Q: The target is a cupredoxin domain-containing protein from Alicyclobacillus.

Target sequence: MVEVVTMRRFSIWGRWAVAAGALALTGLSAFFAPQVQAQPRTLQIAITDAGFRPQNILVALNQPLQLRVVNVGKKAHQFSIPYYRIYTETLAPGRVSTIGFAPWTSGRFEYISDPAGGGGAEFTGWMTVVDATQRLK

Starting minibinder: MSAYERFMDSLLAKSDDELRAIAEDGVAYFRERLRPIVAAELGDDADDAQIERRLNSLAVLITYLVKLKAEGVITAEEFRATFRYLAGI

Structure prediction before any mutation:
Amino acid sequence: MVEVVTMRRFSIWGRWAVAAGALALTGLSAFFAPQVQAQPRTLQIAITDAGFRPQNILVALNQPLQLRVVNVGKKAHQFSIPYYRIYTETLAPGRVSTIGFAPWTSGRFEYISDPAGGGGAEFTGWMTVVDATQRLK
Amino acid sequence: MSAYERFMDSLLAKSDDELRAIAEDGVAYFRERLRPIVAAELGDDADDAQIERRLNSLAVLITYLVKLKAEGVITAEEFRATFRYLAGI
């Protein structure tokens, strides 16, 4: 069964076209991909047959993270964060989906399991996104 | 046990009323108590700006997390999972 891994695109900028012609220098000194980033921290969410564990998570605005979603139940489940347009395929028991993204909007957002796809959430959890650069009193 | 884990456990040992009072003091409380832990985490080579950025970010996040716990929005188990994620432990 094919697992869906949903990531926010961090695209490599398109390859530049070097003018055809034998240039004396490889004008490609800046063509390598800017892939040097801190490893995203991983937060695990287990899906039980009764709900999510944890049912509530808190993450930092604009900080890359990976969600490791594991179906530990006996039934098929699913994971979505609709506001962020994150959706997995149906997850059979024991299946894992890893989702990488950096949240771009602060607030409180639902994550759901909807294995029927549009039949409504079987249960819900919440992701709170906090702007850690703001001063709090 | 790490210094972060000891700090986390000390928070979870407090009553919800104590956590609520701490959360009203907020970021200042957490900056004071986390500073030595953050400084040790980043090591002797970290400059003051690196320490302040990590410290301020972590203090804001933990203040919010403590508010959620004090208000009964999250459980102790949920608090632990998120705290460990935020602290990188």

A: All structures and outcomes here are computed predictions rather than measurements, and real binding may differ.

Q: Is the binder variant with R54W, V60Y and Y85E a gain, a loss or neutral for binding?

A: A large predicted loss. In the starting binder, R54 sits near the like-charged target R41, V60 rests against target A132 and L136, and Y85 nestles among target R41, T42, L43, V59 and L65. The variant has no reliable placement. Putting a charge in that partly greasy pocket may be costly, but any of the swaps could be responsible.

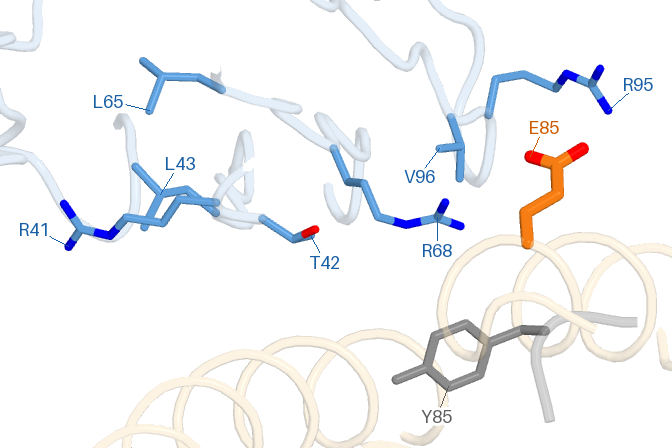
Binder Y85E is shown with target residues including R41, T42, L43 and L65, with the old side chain gray, the new one orange and the target blue. In every panel, a dashed line is a polar contact in that particular model; a bond that most other predictions lack is treated as absent in the text.

Q: Is E78Q likely to make the binder stickier?

A: No, it is predicted to be far less sticky. Binder E78 lies against target P54 and N56, hydrogen bonding to N56 and to the backbone of Q55 and N56. With glutamine, the docking becomes uncertain. The size is similar, so the site probably depends on the carboxylate, whose oxygens both accept hydrogen bonds.

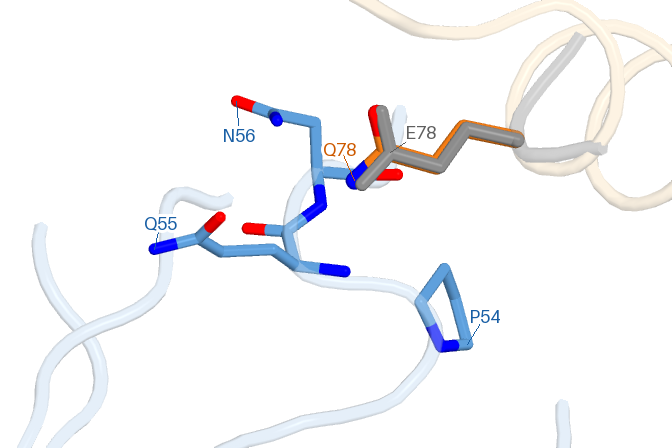
Binder E78Q is overlaid on the earlier pose beside target P54, Q55 and N56.

Q: Do Y64F and E78N make the binder stick better?

A: No, predicted binding is much worse, with no settled pose. Binder Y64, which leans on target V130, loses its hydroxyl. Position 78 becomes shorter and neutral, plausibly a poor match for the target's Q55 and N56 backbone. This variant cannot separate those effects.

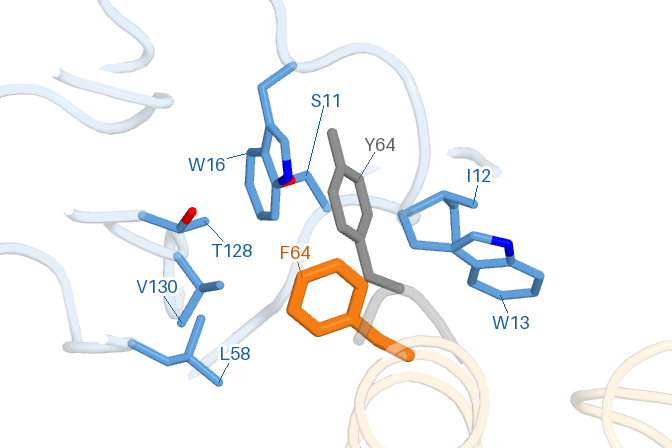
Binder Y64F is shown with target residues including L58, T128 and V130.

Q: Would a variant with L65F and Y85H outcompete the incumbent, still the starting design?

A: No, it is expected to lose by a wide margin. Binder L65 only grazes target L58, while Y85 occupies the pocket by target L43 and V59. Neither new side chain can be placed with confidence. Histidine may be too small and polar for the pocket, though added bulk at binder position 65 could also matter.

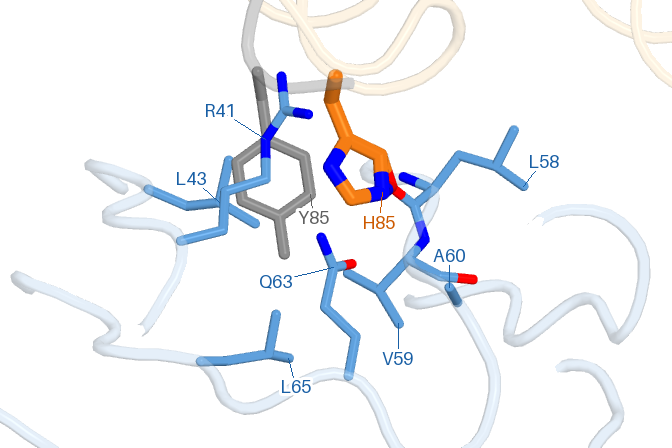
Binder Y85H is shown with target residues including R41, L43, V59 and L65.

Q: Can the Y64P and Y85Q variant out-bind the incumbent?

A: No, it falls far short in the prediction. The binder gives up the rings that meet target V130 and the L43 pocket, and no dependable complex emerges. Proline also lacks the backbone NH that a helix uses for hydrogen bonding, so it may distort the binder's fourth helix.

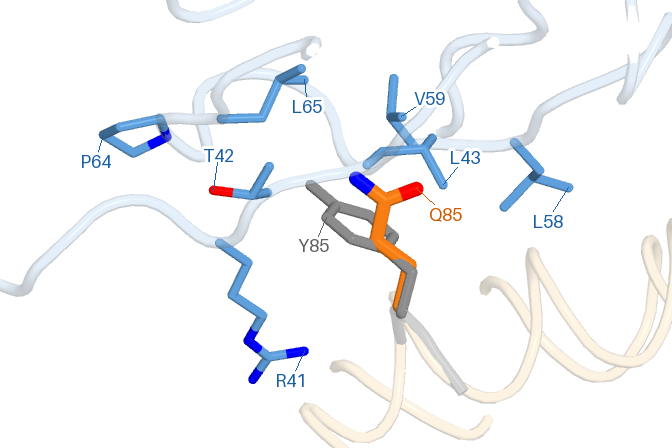
Binder Y85Q is overlaid on the earlier pose near target R41, T42, L43, V59 and L65.

Q: Do V73A, A81E and L86K make a better or a worse binder?

A: A much worse one, as modelled. Binder V73 brushes target N56 and R108, and A81 brushes target L43. Binder L86 presses on target L58 and hydrogen bonds through its backbone to target R41. The variant's pose is unresolved, but new charges beside the target's leucines are a plausible problem, especially a lysine near R41.

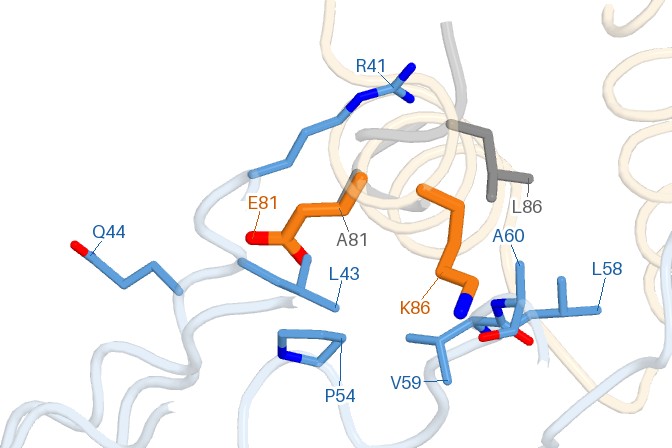
Binder L86K and A81E are overlaid on the earlier pose near target R41, L43, P54 and L58.

Q: How would you label V73N with A81S: gain, loss or neutral?

A: A predicted gain, and this variant becomes the incumbent. Where valine only skimmed the target, binder loop residue N73 makes a backbone hydrogen bond to target N56. Binder S81 lightly touches target L43 and P54, and Y64 gains packing against target Q134. Asparagine may help the loop adopt a suitable shape, but neither swap can be credited alone.

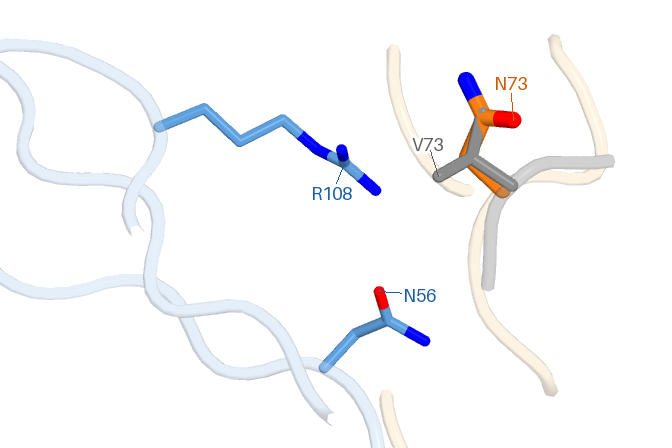
Binder V73N is shown with target N56 and R108.

Q: Are Y64F, E78M and A87L likely to make it stickier?

A: No, far less sticky by prediction, with no trustworthy pose. The incumbent's Y64 touches target V130, Q134 and L136 and hydrogen bonds to Q134. Its E78 bonds to target N56 and the Q55 backbone, while A87 hardly reaches target R41. Phenylalanine and methionine cannot reproduce those hydrogen bonds, which may explain the loss.

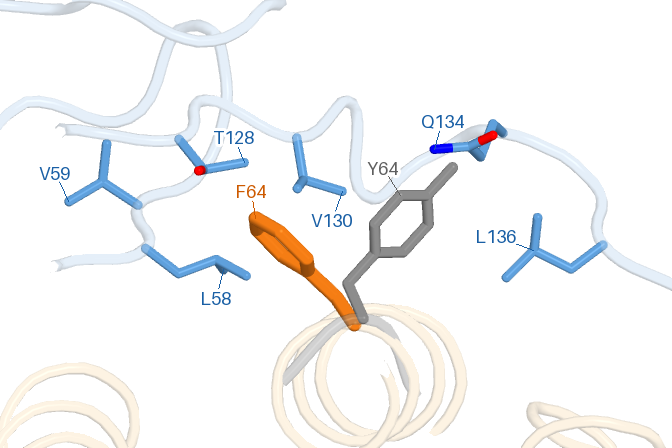
Binder Y64F is overlaid on the earlier pose near target L58, V130, Q134 and L136.

Q: Does Y85I together with G88D improve binding?

A: No, computed binding is much worse. Binder D88 forms a salt bridge with target R41, which glycine scarcely touched. However, binder I85 keeps only target R41 and L43, losing T42, V59 and the backbone hydrogen bond to R41. Binder Y64 also leaves target Q134, and packing around target L58 rearranges. The new charge pair apparently cannot offset a less well filled pocket.

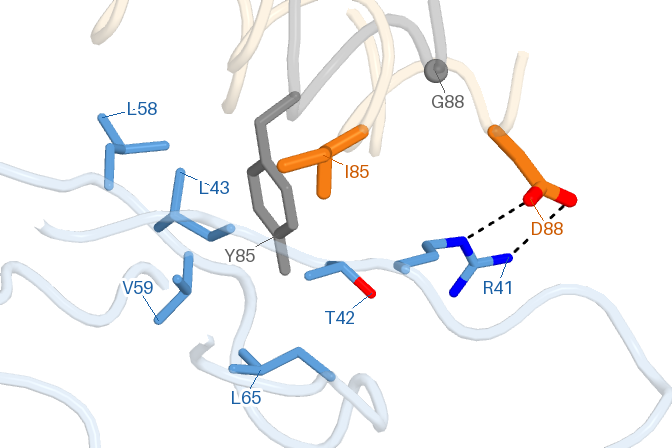
Binder Y85I and G88D are shown with target residues including R41, T42, L43 and V59.

Q: Would the T75S variant outcompete the incumbent?

A: No, it is predicted to lose heavily. Neither residue at this binder loop position has a consistent target contact. Elsewhere, binder E24 loses its backbone hydrogen bond to target K137 and Y64 leaves target Q134, while binder Y64 and L68 pick up target L58. The effect may be indirect, since local contacts do not explain it.

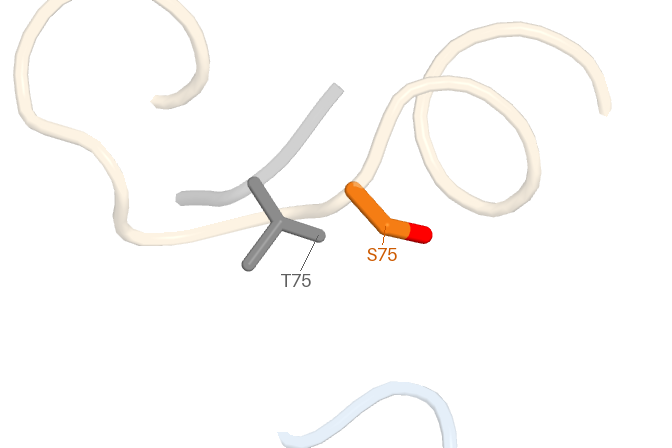
Binder T75S is shown, with no target residue near enough to draw.

Q: Can the binder with L65N out-bind the incumbent?

A: No, it is expected to fall well short. Binder L65 makes only glancing contact with target L58, yet asparagine leaves no clear docking position. So light a contact hardly accounts for that. The leucine may support the binder's own helical packing.

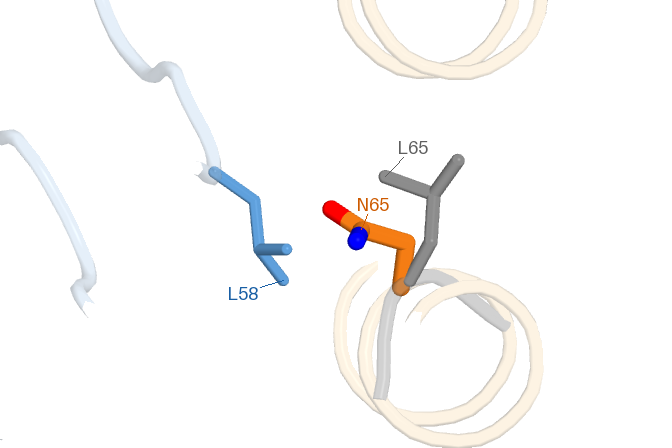
Binder L65N is overlaid on the earlier pose beside target L58.

Q: Does E24A make this a better or a worse binder?

A: A better one in the prediction, so A24 joins N73 and S81 in the incumbent. Binder E24 has a backbone hydrogen bond to target K137, whereas A24 has no lasting target contact, and binder Y85 loses its packing on target T42. These contacts do not explain the gain. Alanine's preference for helices might help.

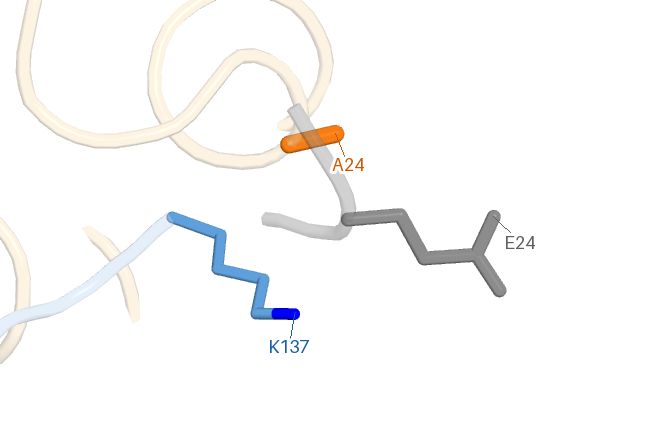
Binder E24A is shown with target K137.

Q: Is Y64F on its own a gain, a loss or neutral?

A: A large predicted loss. The incumbent's Y64 sits against target L58, V130 and L136, and removing just its hydroxyl leaves the complex ill defined. The hydrogen bond to target Q134 in the previous incumbent suggests a polar role, but that bond is missing from the current one, so the reason is uncertain.

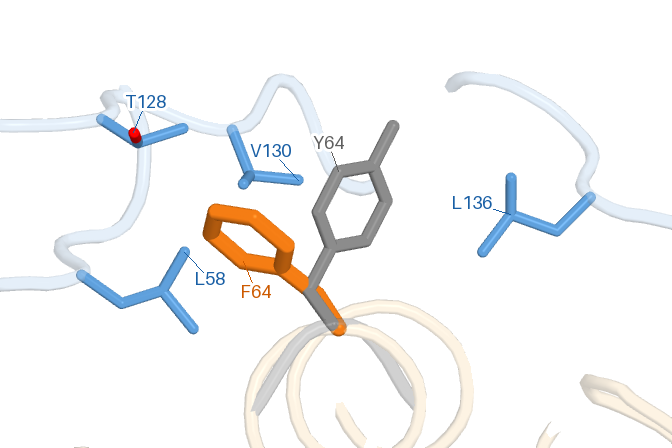
Binder Y64F is overlaid on the earlier pose near target L58, T128, V130 and L136.

Q: Are V27I, T82S and Y85F likely to make the binder stickier?

A: Yes, it is predicted to be stickier, and all three swaps carry forward. Binder I27 keeps valine's contact with target L136, and S82 trades packing on target L58 for a hydrogen bond to its backbone. Binder F85 lacks tyrosine's hydrogen bonds to target A60 and Q63 but fits among R41, T42, L43, V59 and L65. Binder E78 also regains hydrogen bonds to target N56. The ring at 85 seems to matter more than its hydroxyl, though no swap is isolated.

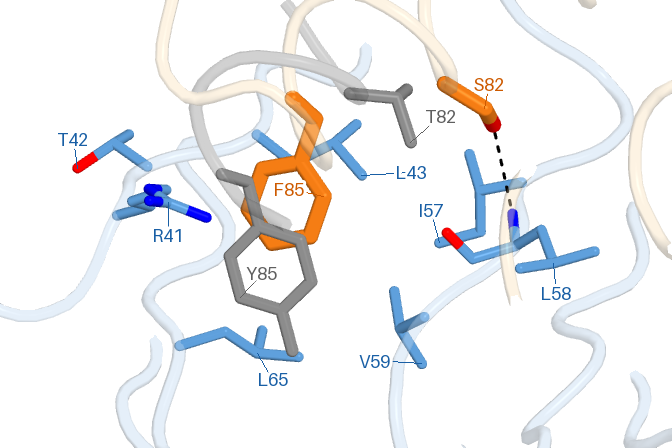
Binder Y85F and T82S are shown with target residues including R41, L43, L58, V59 and L65.

Q: Does E78T make the binder stick better?

A: No, modelled binding is worse. Binder T78 still touches target P54 but loses glutamate's hydrogen bonds to Q55 and N56, probably for lack of reach and a carboxylate. Binder S82 loses its bond to target L58 too. Contacts gained elsewhere, including a backbone hydrogen bond from binder N73 to target N56, do not appear to compensate.

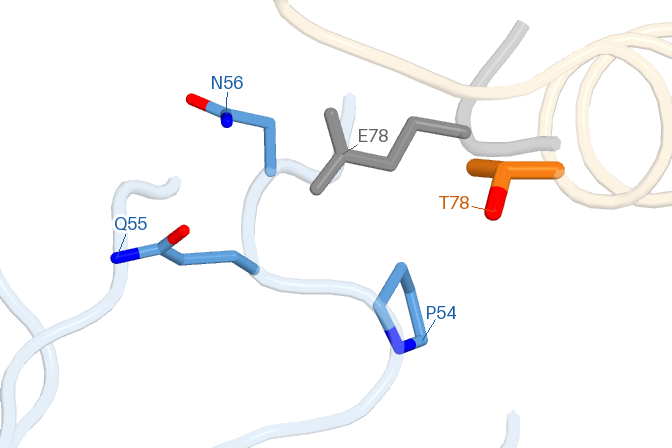
Binder E78T is shown with target P54, Q55 and N56.

Q: Would L61E with N73Y outcompete the incumbent?

A: No, the prediction puts it far behind, without a credible pose. Binder L61 rests on target A60, V130 and A132, a nonpolar patch where burying a charge should be costly. Binder N73 only brushes target N56 in the incumbent, but tyrosine could disturb its loop and share the blame.

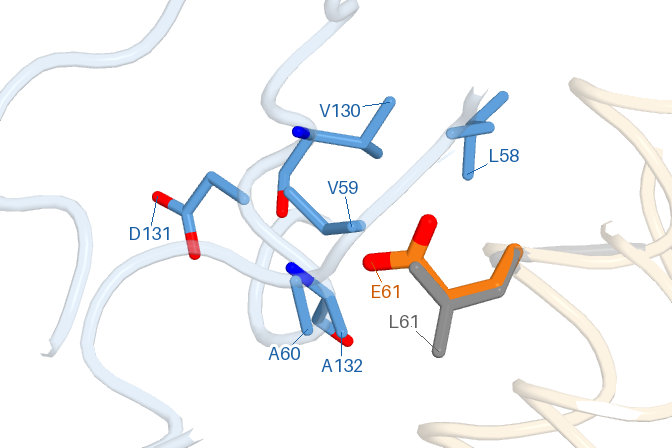
Binder L61E is overlaid on the earlier pose near target L58, A60, V130 and A132.

Q: Which design is best overall?

A: The one carrying E24A, V27I, V73N, A81S, T82S and Y85F. It is predicted to bind far better than the start, with a confidently modelled interface.

Final sequence: MSAYERFMDSLLAKSDDELRAIAADGIAYFRERLRPIVAAELGDDADDAQIERRLNSLAVLITYLVKLKAEGNITAEEFRSSFRFLAGI

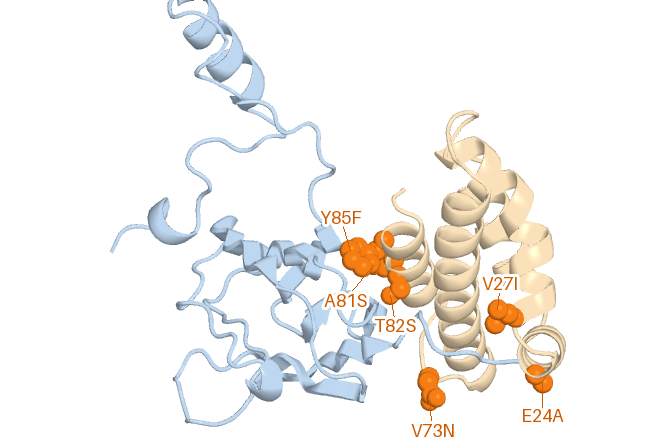
The whole final complex shows the target in pale blue, the binder in pale orange and the changed side chains as orange spheres.

Q: What does this target want from a binder?

A: The predictions favor nonpolar packing held in place by specific hydrogen bonds. On the binder's fifth helix, they favor glutamate at 78 facing target Q55 and N56, and phenylalanine or tyrosine at 85 in the pocket around target L43 and V59. In the best design, binder S82 bonds to the backbone of target L58, with L86 packed alongside.

On the fourth helix, they favor tyrosine at 64 near target V130 and Q134, and leucine at 65 by target L58. Binder V60, L61 and T63, with I27 from the third helix, cover the nonpolar surface of target A60, V130, A132 and L136.

They argue against replacing the binder's E78 carboxylate, removing the Y64 hydroxyl and, on evidence from combined swaps only, putting charges against greasy patches or smaller side chains at 85. Positions with little target contact also need care, since L65N and T75S each sharply weaken predicted binding.